# Fitting a minibinder to pyridoxamine 5'-phosphate oxidase

How can one small protein complement both greasy and charged surfaces? This site on pyridoxamine 5'-phosphate oxidase, from the Terrabacteria group, sets loops bearing methionine, alanine and phenylalanine beside positively charged arginines. The starting binder is a helical protein of 76 residues. All structures and binding effects described here are computed, and none is measured.

Target sequence: MTSWADVQASSPELAEIVRRTFAVRKHATMATVRRNGEPRISGTEVDFHDDGHVYLGMMAGAQRAGDLRRYPRVAVHCPTEDPPADDPAAWPGDGKITARAREVEPFRFRLDIDTVVLTRVAAGAEELEITVWRAATGDTTVTRRG

Starting binder: RELSRSEVKRFFQLGKDFFAGDTAKMEEHVALMATFSEDESDAIDDIVHFGFLSFPDIITEDELFDLLTEALKAVN

Folding the sequences together gives this model.
């Protein structure tokens, strides 16, 4: 079990930046797997709770709750913004979390985190910087693409 | 299945109550959702959650009814 607090302890700057990308707007996007194996995309509110966990809430009776009960894999993407045309480095970036979801209350799921990914424009505005934290290793890797 | 205006009004109120933290009517909400097929309830979730959660100040019950009615036709 890997909580958000574990990510914060391991990579505090990454965790804070990613949390802020999820605060840009009210709704993030979540992906689950239907019974027939097809993808489902849903809107969700992402709660970085003060108990050190991340929670996903959804409408009572939502089909995506059934998806997660059958197969607990979830991916969550932050709300998206375009990089500013005249200062792409000012872009807050895109945060993503992959996890296994556990229903802790009806229609409320706690995330057991697998990866945290941040994509930003690197200093100098000519490269993307991709930072990946993985629970399996407890390590962060940084890759740059020009 | 056809959706009545009273059902839309009920969905609107149940959603508001649930997301405001009032879980007392959660069983009614689940039961109402269960009267629809899986594809129908998924379409309802898409319309109610995005419209209600994303644009709560600009979507009206009449607009929600029209959107839900068209979405339910499209999945049936």
């Amino acid at each position: 079990m890997t909580s958000w607090a574990d990510v914060q302890a391991s990579s505090p700057e990454l965790a804070e930046i990613v949390r802020r990308t999820f605060a840009v707007r009210k709704h993030a996007t979540m992906a689950t797997v239907r019974r027939n194996g097809e993808p489902r995309i849903s809107g969700t509110e992402v709660d970085f709770h003060d108990d050190g966990h991340v929670y996903l809430g959804m409408m009572a009776g939502a089909q995506r709750a059934g998806d997660l009960r059958r197969y607990p894999r979830v991916a969550v993407h932050c709300p998206t913004e375009d990089p500013p045309a005249d200062d792409p480095a000012a872009w807050p970036g895109d945060g993503k979390i992959t996890a296994r979801a556990r229903e802790v209350e009806p229609f409320r799921f706690r995330l057991d985190i697998d990866t945290v990914v941040l994509t930003r424009v690197a200093a100098g505005a000519e490269e993307l910087e991709i930072t990946v934290w993985r629970a399996a290793t407890g390590d962060t890797t940084v890759t740059r693409r020009g | 299945r056809e959706l009545s205006r009273s059902e839309v009004k009920r969905f609107f109120q149940l959603g508001k109550d649930f997301f405001a933290g009032d879980t007392a009517k959660m069983e009614e909400h689940v039961a109402l959702m269960a009267t629809f097929s899986e594809d129908e309830s998924d379409a309802i979730d898409d319309i109610v959650h995005f419209g209600f959660l994303s644009f709560p100040d600009i979507i009206t019950e009449d607009e929600l009814f029209d959107l839900l009615t068209e979405a339910l036709k499209a999945v049936n």

Every swap is in the binder, and each variant is compared with the working design, the best so far.

## Histidine 49 to phenylalanine

What does a nonpolar ring do here in helix 3? Predicted binding is weaker. His49 lies against target Met58, whereas the variant cannot be placed reliably, leaving the cause unclear.

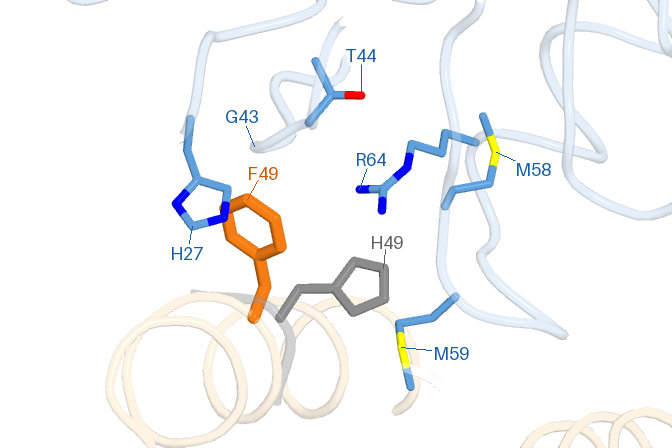
Histidine 49 (gray) to phenylalanine (orange), with target residues in blue, including His27, Met58 and Met59. The close-ups each come from a single predicted structure, whose polar contacts are dashed; the discussion ignores those that don't recur across predictions.

## Methionine 26 to leucine, valine 48 to isoleucine, histidine 49 to tyrosine

How does reshaping side chains in helices 2 and 3 fare? The variant scores below the working design. Originally Met26 touches target Pro106 and Phe107, Val48 target Met59, and His49 target Met58. The new placement is uncertain, and no single swap can be blamed.

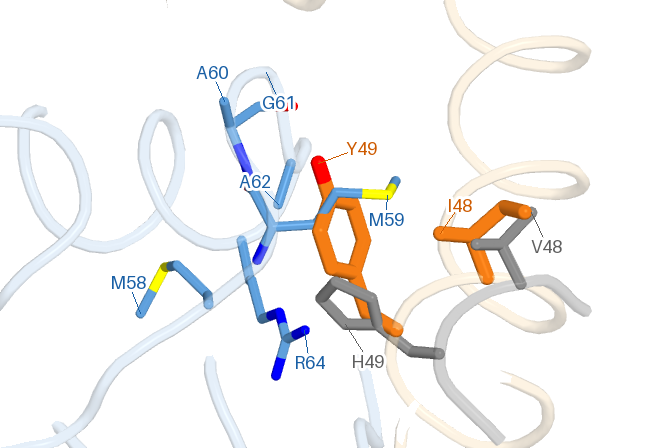
Histidine 49 to tyrosine and valine 48 to isoleucine, overlaid on the earlier pose near target Met58 and Met59.

## Aspartate 45 to serine, aspartate 46 to glycine, leucine 53 to isoleucine

What if helix 3 becomes less acidic? The combination is computed to be unfavorable, with no dependable pose. Serine cannot keep Asp45's salt bridge to target Arg64, and glycine may loosen the helix, but neither effect is isolated.

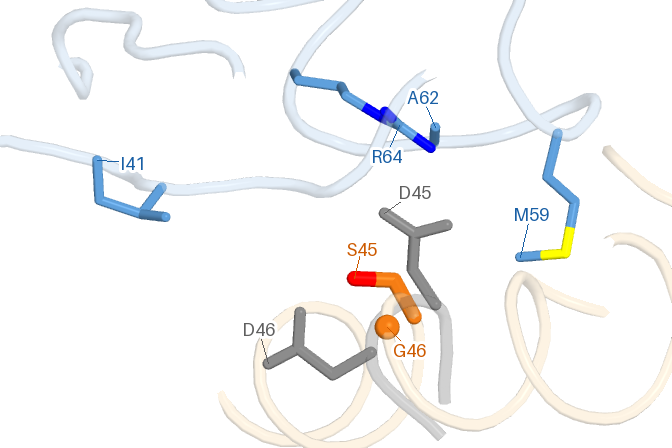
Aspartate 45 to serine and aspartate 46 to glycine, overlaid on the earlier pose near target Met59 and Arg64.

## Aspartate 42 to serine

Can a hydroxyl replace this helix 3 carboxylate? Predicted binding is weaker. Asp42 pairs with target Arg34 and Arg40, and losing that attraction may explain why the variant finds no clear position.

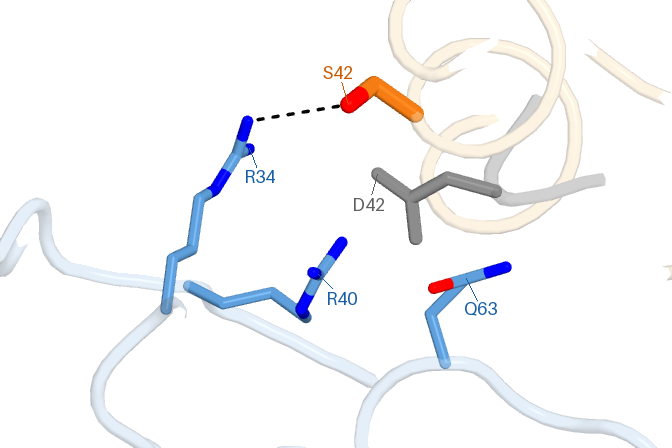
Aspartate 42 to serine, near target Arg34, Arg40 and Gln63.

## Phenylalanine 11 to leucine, histidine 49 to phenylalanine, isoleucine 58 to lysine

What happens when helix 1 and loop swaps accompany Phe49? Predicted binding is stronger, and all three are carried forward. Where His49 met target Met58, Phe49 covers target His27, Gly43, Thr44, Glu45 and Met59. Binder Phe18 shifts from target Ala60 toward Gly57 and Met58, while binder Phe19 leaves the methionines.

Positions 11 and 58 make no lasting target contact before or after. Since Phe49 alone was unfavorable, one or both apparently matter in a way the contacts do not explain.

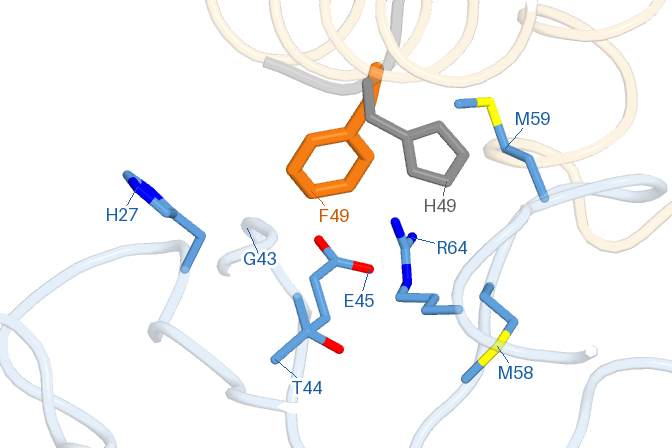
Histidine 49 to phenylalanine, near target His27, Gly43, Thr44, Glu45 and Met59.

## Serine 37 to threonine

Does an extra methyl in this loop matter? The swap is computed to be unfavorable. Neither residue steadily touches the target. Binder Phe18 loses target Gly57 and binder His29 gains target Met59, which offers no clear explanation.

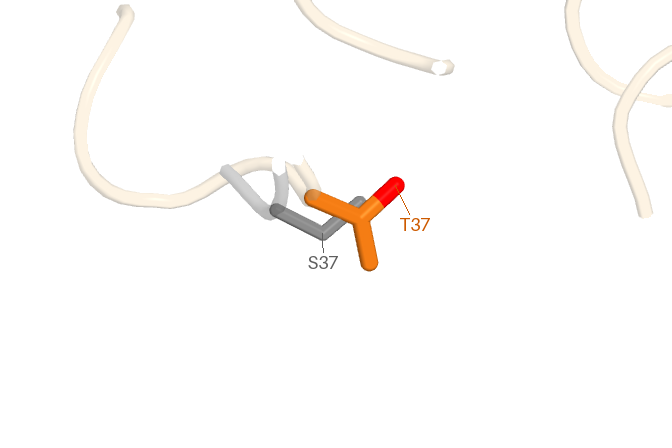
Serine 37 to threonine, with no target residue near enough to show.

## Glutamate 38 to serine

How does a short, neutral residue serve here in helix 3? Predicted binding is much weaker, and the pose is uncertain. Glu38 bridges to target Arg40 and rests against target Gln63, benefits that seem to outweigh the like charge of nearby target Asp67.

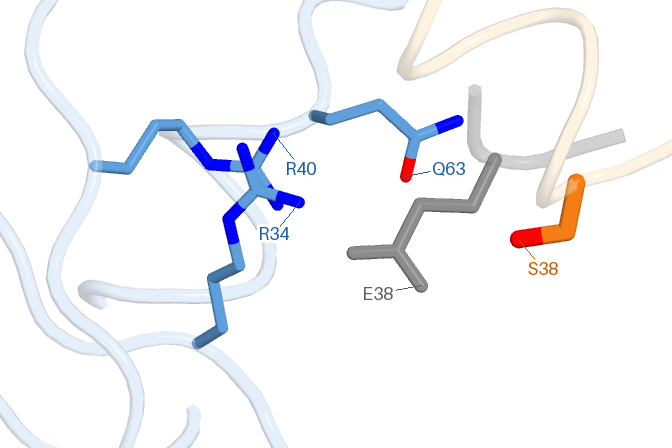
Glutamate 38 to serine, near target Arg34, Arg40 and Gln63.

## Leucine 14 to isoleucine, methionine 26 to serine, aspartate 45 to threonine

What follows from changing helices 1, 2 and 3 together? Predicted binding is about unchanged, and the swaps are not kept. Ile14 and Thr45 preserve contact with target Met59, but the salt bridge to target Arg64 disappears. Ser26 gives up target Pro106 and Phe107 and only grazes Ala60. Either these losses cost little or the swaps offset one another.

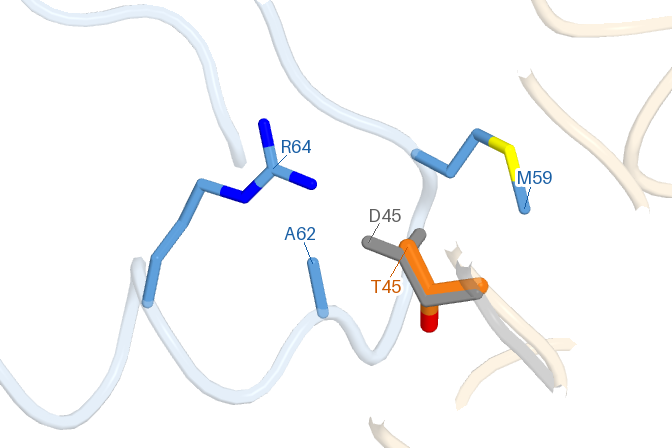
Aspartate 45 to threonine, near target Met59, Ala62 and Arg64.

## Phenylalanine 49 to arginine

Can a long cation take the ring's place? The variant scores far below the working design and lacks a reliable pose. Phe49 spreads over target His27, Gly43, Thr44, Glu45 and Met59. Burying a charge there is probably costly, even with a glutamate nearby.

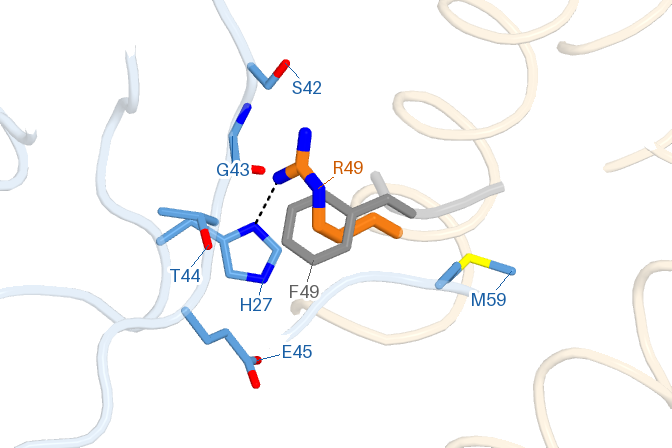
Phenylalanine 49 to arginine, near target His27, Gly43, Thr44 and Glu45.

## Valine 48 to alanine

What does trimming this helix 3 side chain do? Predicted binding is weaker. Both residues touch target Met59, but alanine presumably covers it less fully. The binder's Phe18 and Phe19 also shift their contacts.

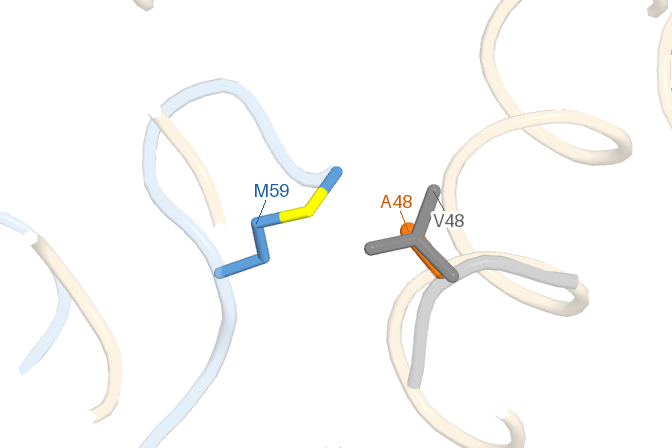
Valine 48 to alanine, beside target Met59.

## Serine 41 to arginine

How does greater reach work here in helix 3? It is computed to be strongly unfavorable, with no settled placement. Ser41 hydrogen-bonds to target Gln63 at close quarters, where arginine may not fit.

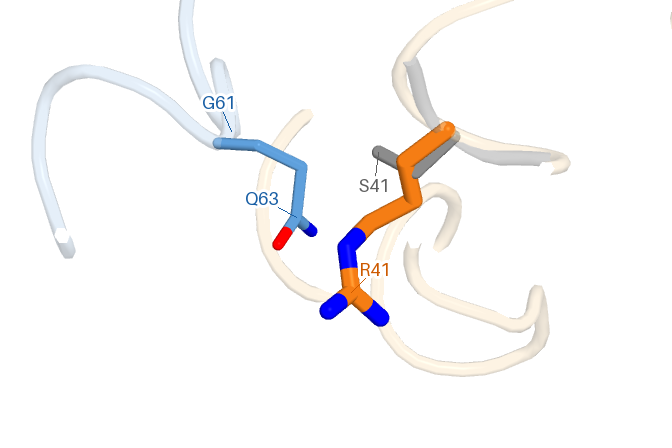
Serine 41 to arginine, overlaid on the earlier pose near target Gly61 and Gln63.

## Phenylalanine 18 to tyrosine, aspartate 42 to glycine, aspartate 45 to alanine

What if helix 1 gains a hydroxyl while helix 3 sheds charge? Predicted binding is far weaker, and no trustworthy pose emerges. The swaps remove the aspartates' salt bridges to target Arg34, Arg40 and Arg64 and alter the ring lying on target Gly57, Met58 and Met59. The earlier serine swap at 42 suggests that losing Asp42 contributes.

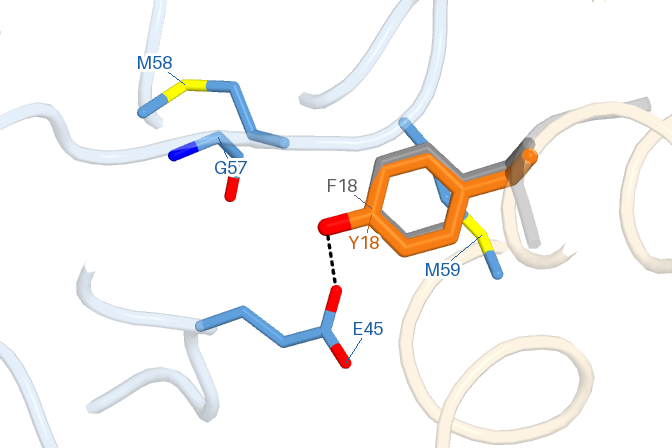
Phenylalanine 18 to tyrosine, near target Gly57, Met58 and Met59.

## Phenylalanine 18 to aspartate, glutamate 38 to asparagine, leucine 53 to glutamate

Can the negative charge be redistributed? This variant scores far below the working design, its position unresolved. Acids replace Phe18 on the target's methionine loop and Leu53 on target Lys26 and His27, while position 38 loses its charge. Any of these could be responsible.

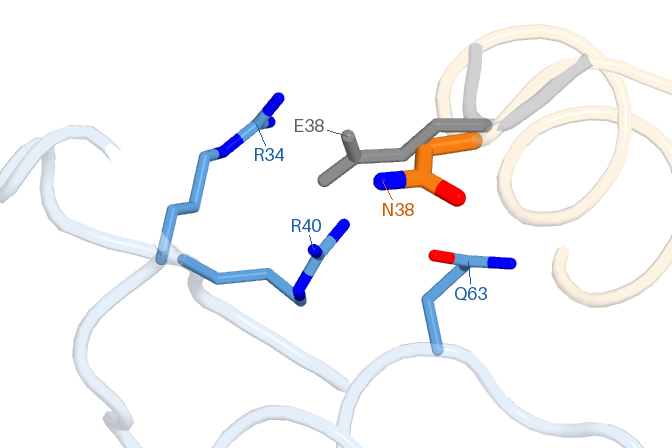
Glutamate 38 to asparagine, overlaid on the earlier pose near target Arg34, Arg40 and Gln63.

## Glutamate 38 to asparagine

What does the amide do alone? Predicted binding is much weaker, again without a reliable pose. Like serine, asparagine is shorter than glutamate and neutral, suggesting that pairing with target Arg40 takes charge, reach or both.

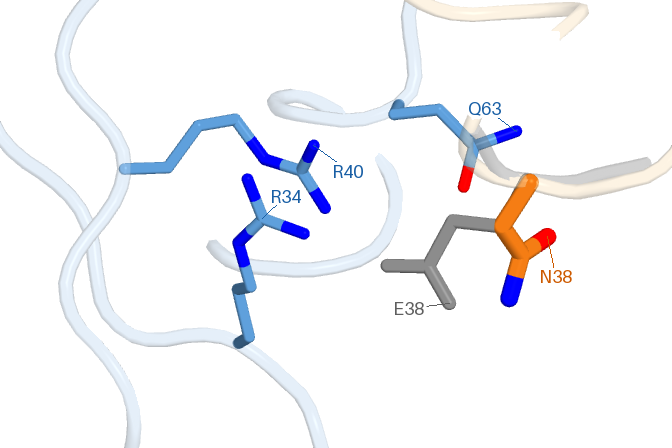
Glutamate 38 to asparagine, superimposed on the earlier pose beside target Arg34, Arg40 and Gln63.

## Valine 30 to leucine

How does a larger hydrophobic residue fare in helix 2? The swap is computed to be highly unfavorable. Val30 nestles against target Ala60 and Phe107. Leucine may crowd that space, though its placement is too uncertain to tell.

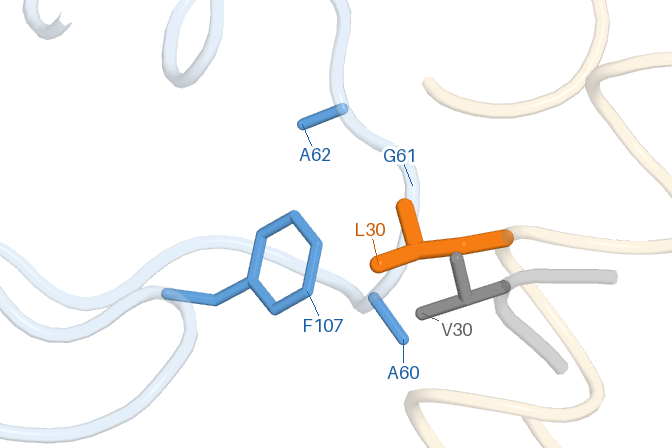
Valine 30 to leucine, overlaid on the earlier pose near target Ala60 and Phe107.

## Serine 54 to asparagine

Does trading hydroxyl for amide in helix 3 matter? The variant scores above the working design and replaces it. Ser54 hydrogen-bonded to target His27 at the start, but by now neither it nor Asn54 holds a steady contact, so the gain is unexplained.

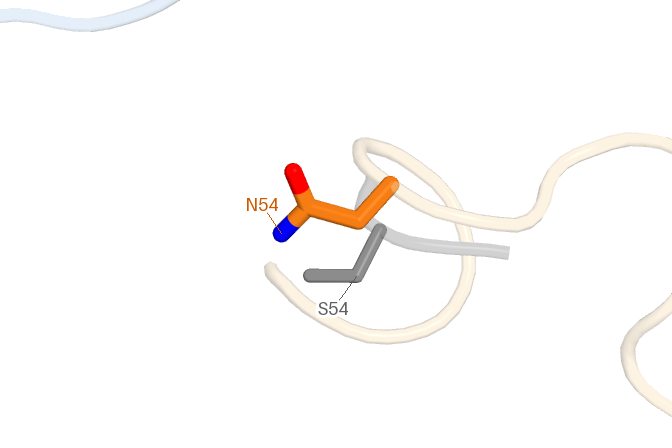
Serine 54 to asparagine, with no target residue near enough to show.

## Phenylalanine 18 to histidine, phenylalanine 19 to lysine, phenylalanine 49 to serine

Can polar residues stand in for these rings? Predicted binding is weaker. His18 keeps target Met58 and Met59 but loses Gly57. Ser49 merely brushes the target, giving up the ring's packing on Gly43, Thr44 and Met59. Position 19, previously hardly engaged, now puts positive charge near target Lys26. Lost packing and repulsion may both contribute.

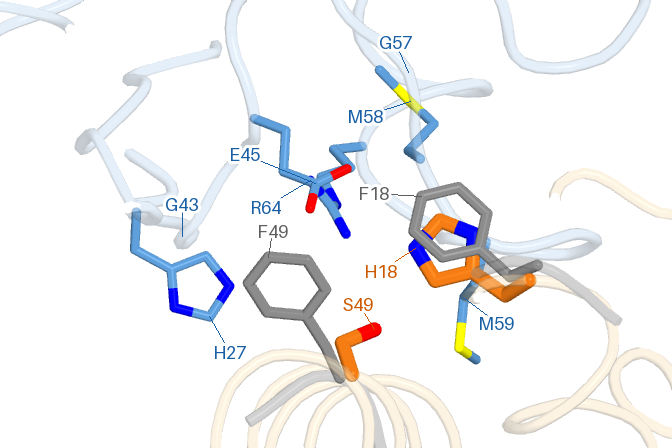
Phenylalanine 49 to serine and phenylalanine 18 to histidine, near target His27, Gly43, Met58 and Met59.

## Methionine 26 to aspartate

What does a short acid do here in helix 2? The swap is computed to be favorable and is kept. Asp26 touches target Ala60 instead of Pro106 and Phe107, and binder Phe49 loses target Met59. Asp26 forms no salt bridge with the target, so the contacts leave the reason open.

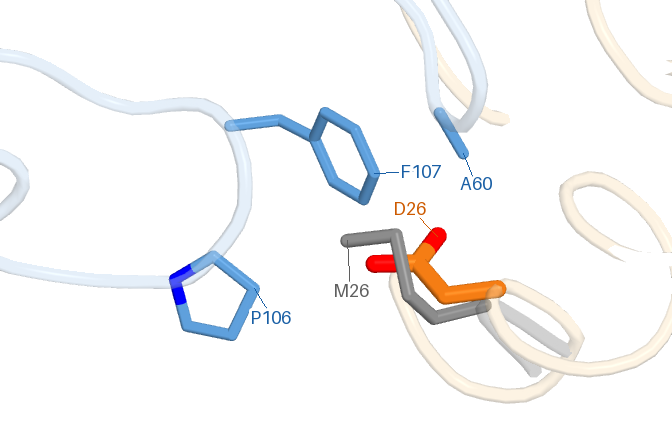
Methionine 26 to aspartate, near target Ala60, Pro106 and Phe107.

## The resulting binder

This last variant is the best overall, with predicted binding far stronger than at the start and a confidently modelled interface. It carries Leu11, Asp26, Phe49, Asn54 and Lys58.

Final binder: RELSRSEVKRLFQLGKDFFAGDTAKDEEHVALMATFSEDESDAIDDIVFFGFLNFPDKITEDELFDLLTEALKAVN

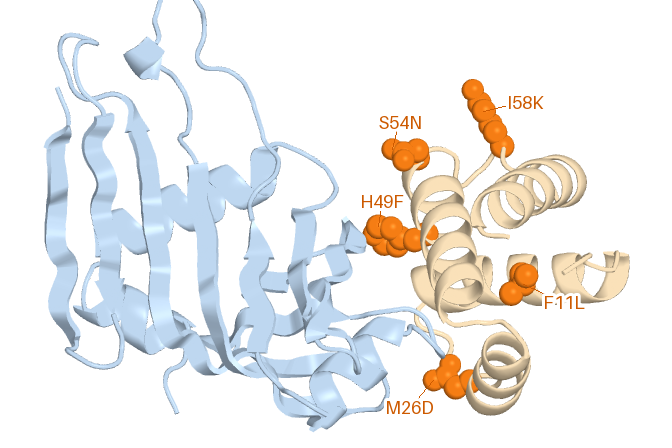
The final complex, with the target pale blue, the binder pale orange and changed side chains as orange spheres.

## What this target wants

The predictions favor acids on helix 3 facing the target's arginines. Binder Glu38 and Asp42 have the clearest support, and together with Asp39 they engage target Arg34 and Arg40. Binder Asp45 pairs with target Arg64, though threonine is tolerated in one combination.

They also favor nonpolar cover for target Met59 from binder Leu14, Phe18 and Val48, with binder Phe49, Phe50 and Leu53 around target His27. Phe49 is favored only in designs that also carry Leu11 and Lys58. Compact residues suit binder positions 30 and 41: valine against target Ala60 and Phe107, and serine against target Gln63. Binder Asp26 and Asn54 are preferred for reasons that remain unclear.

The predictions argue against neutralizing binder positions 38 or 42, enlarging 30 or 41, trimming 48, and putting arginine at 49.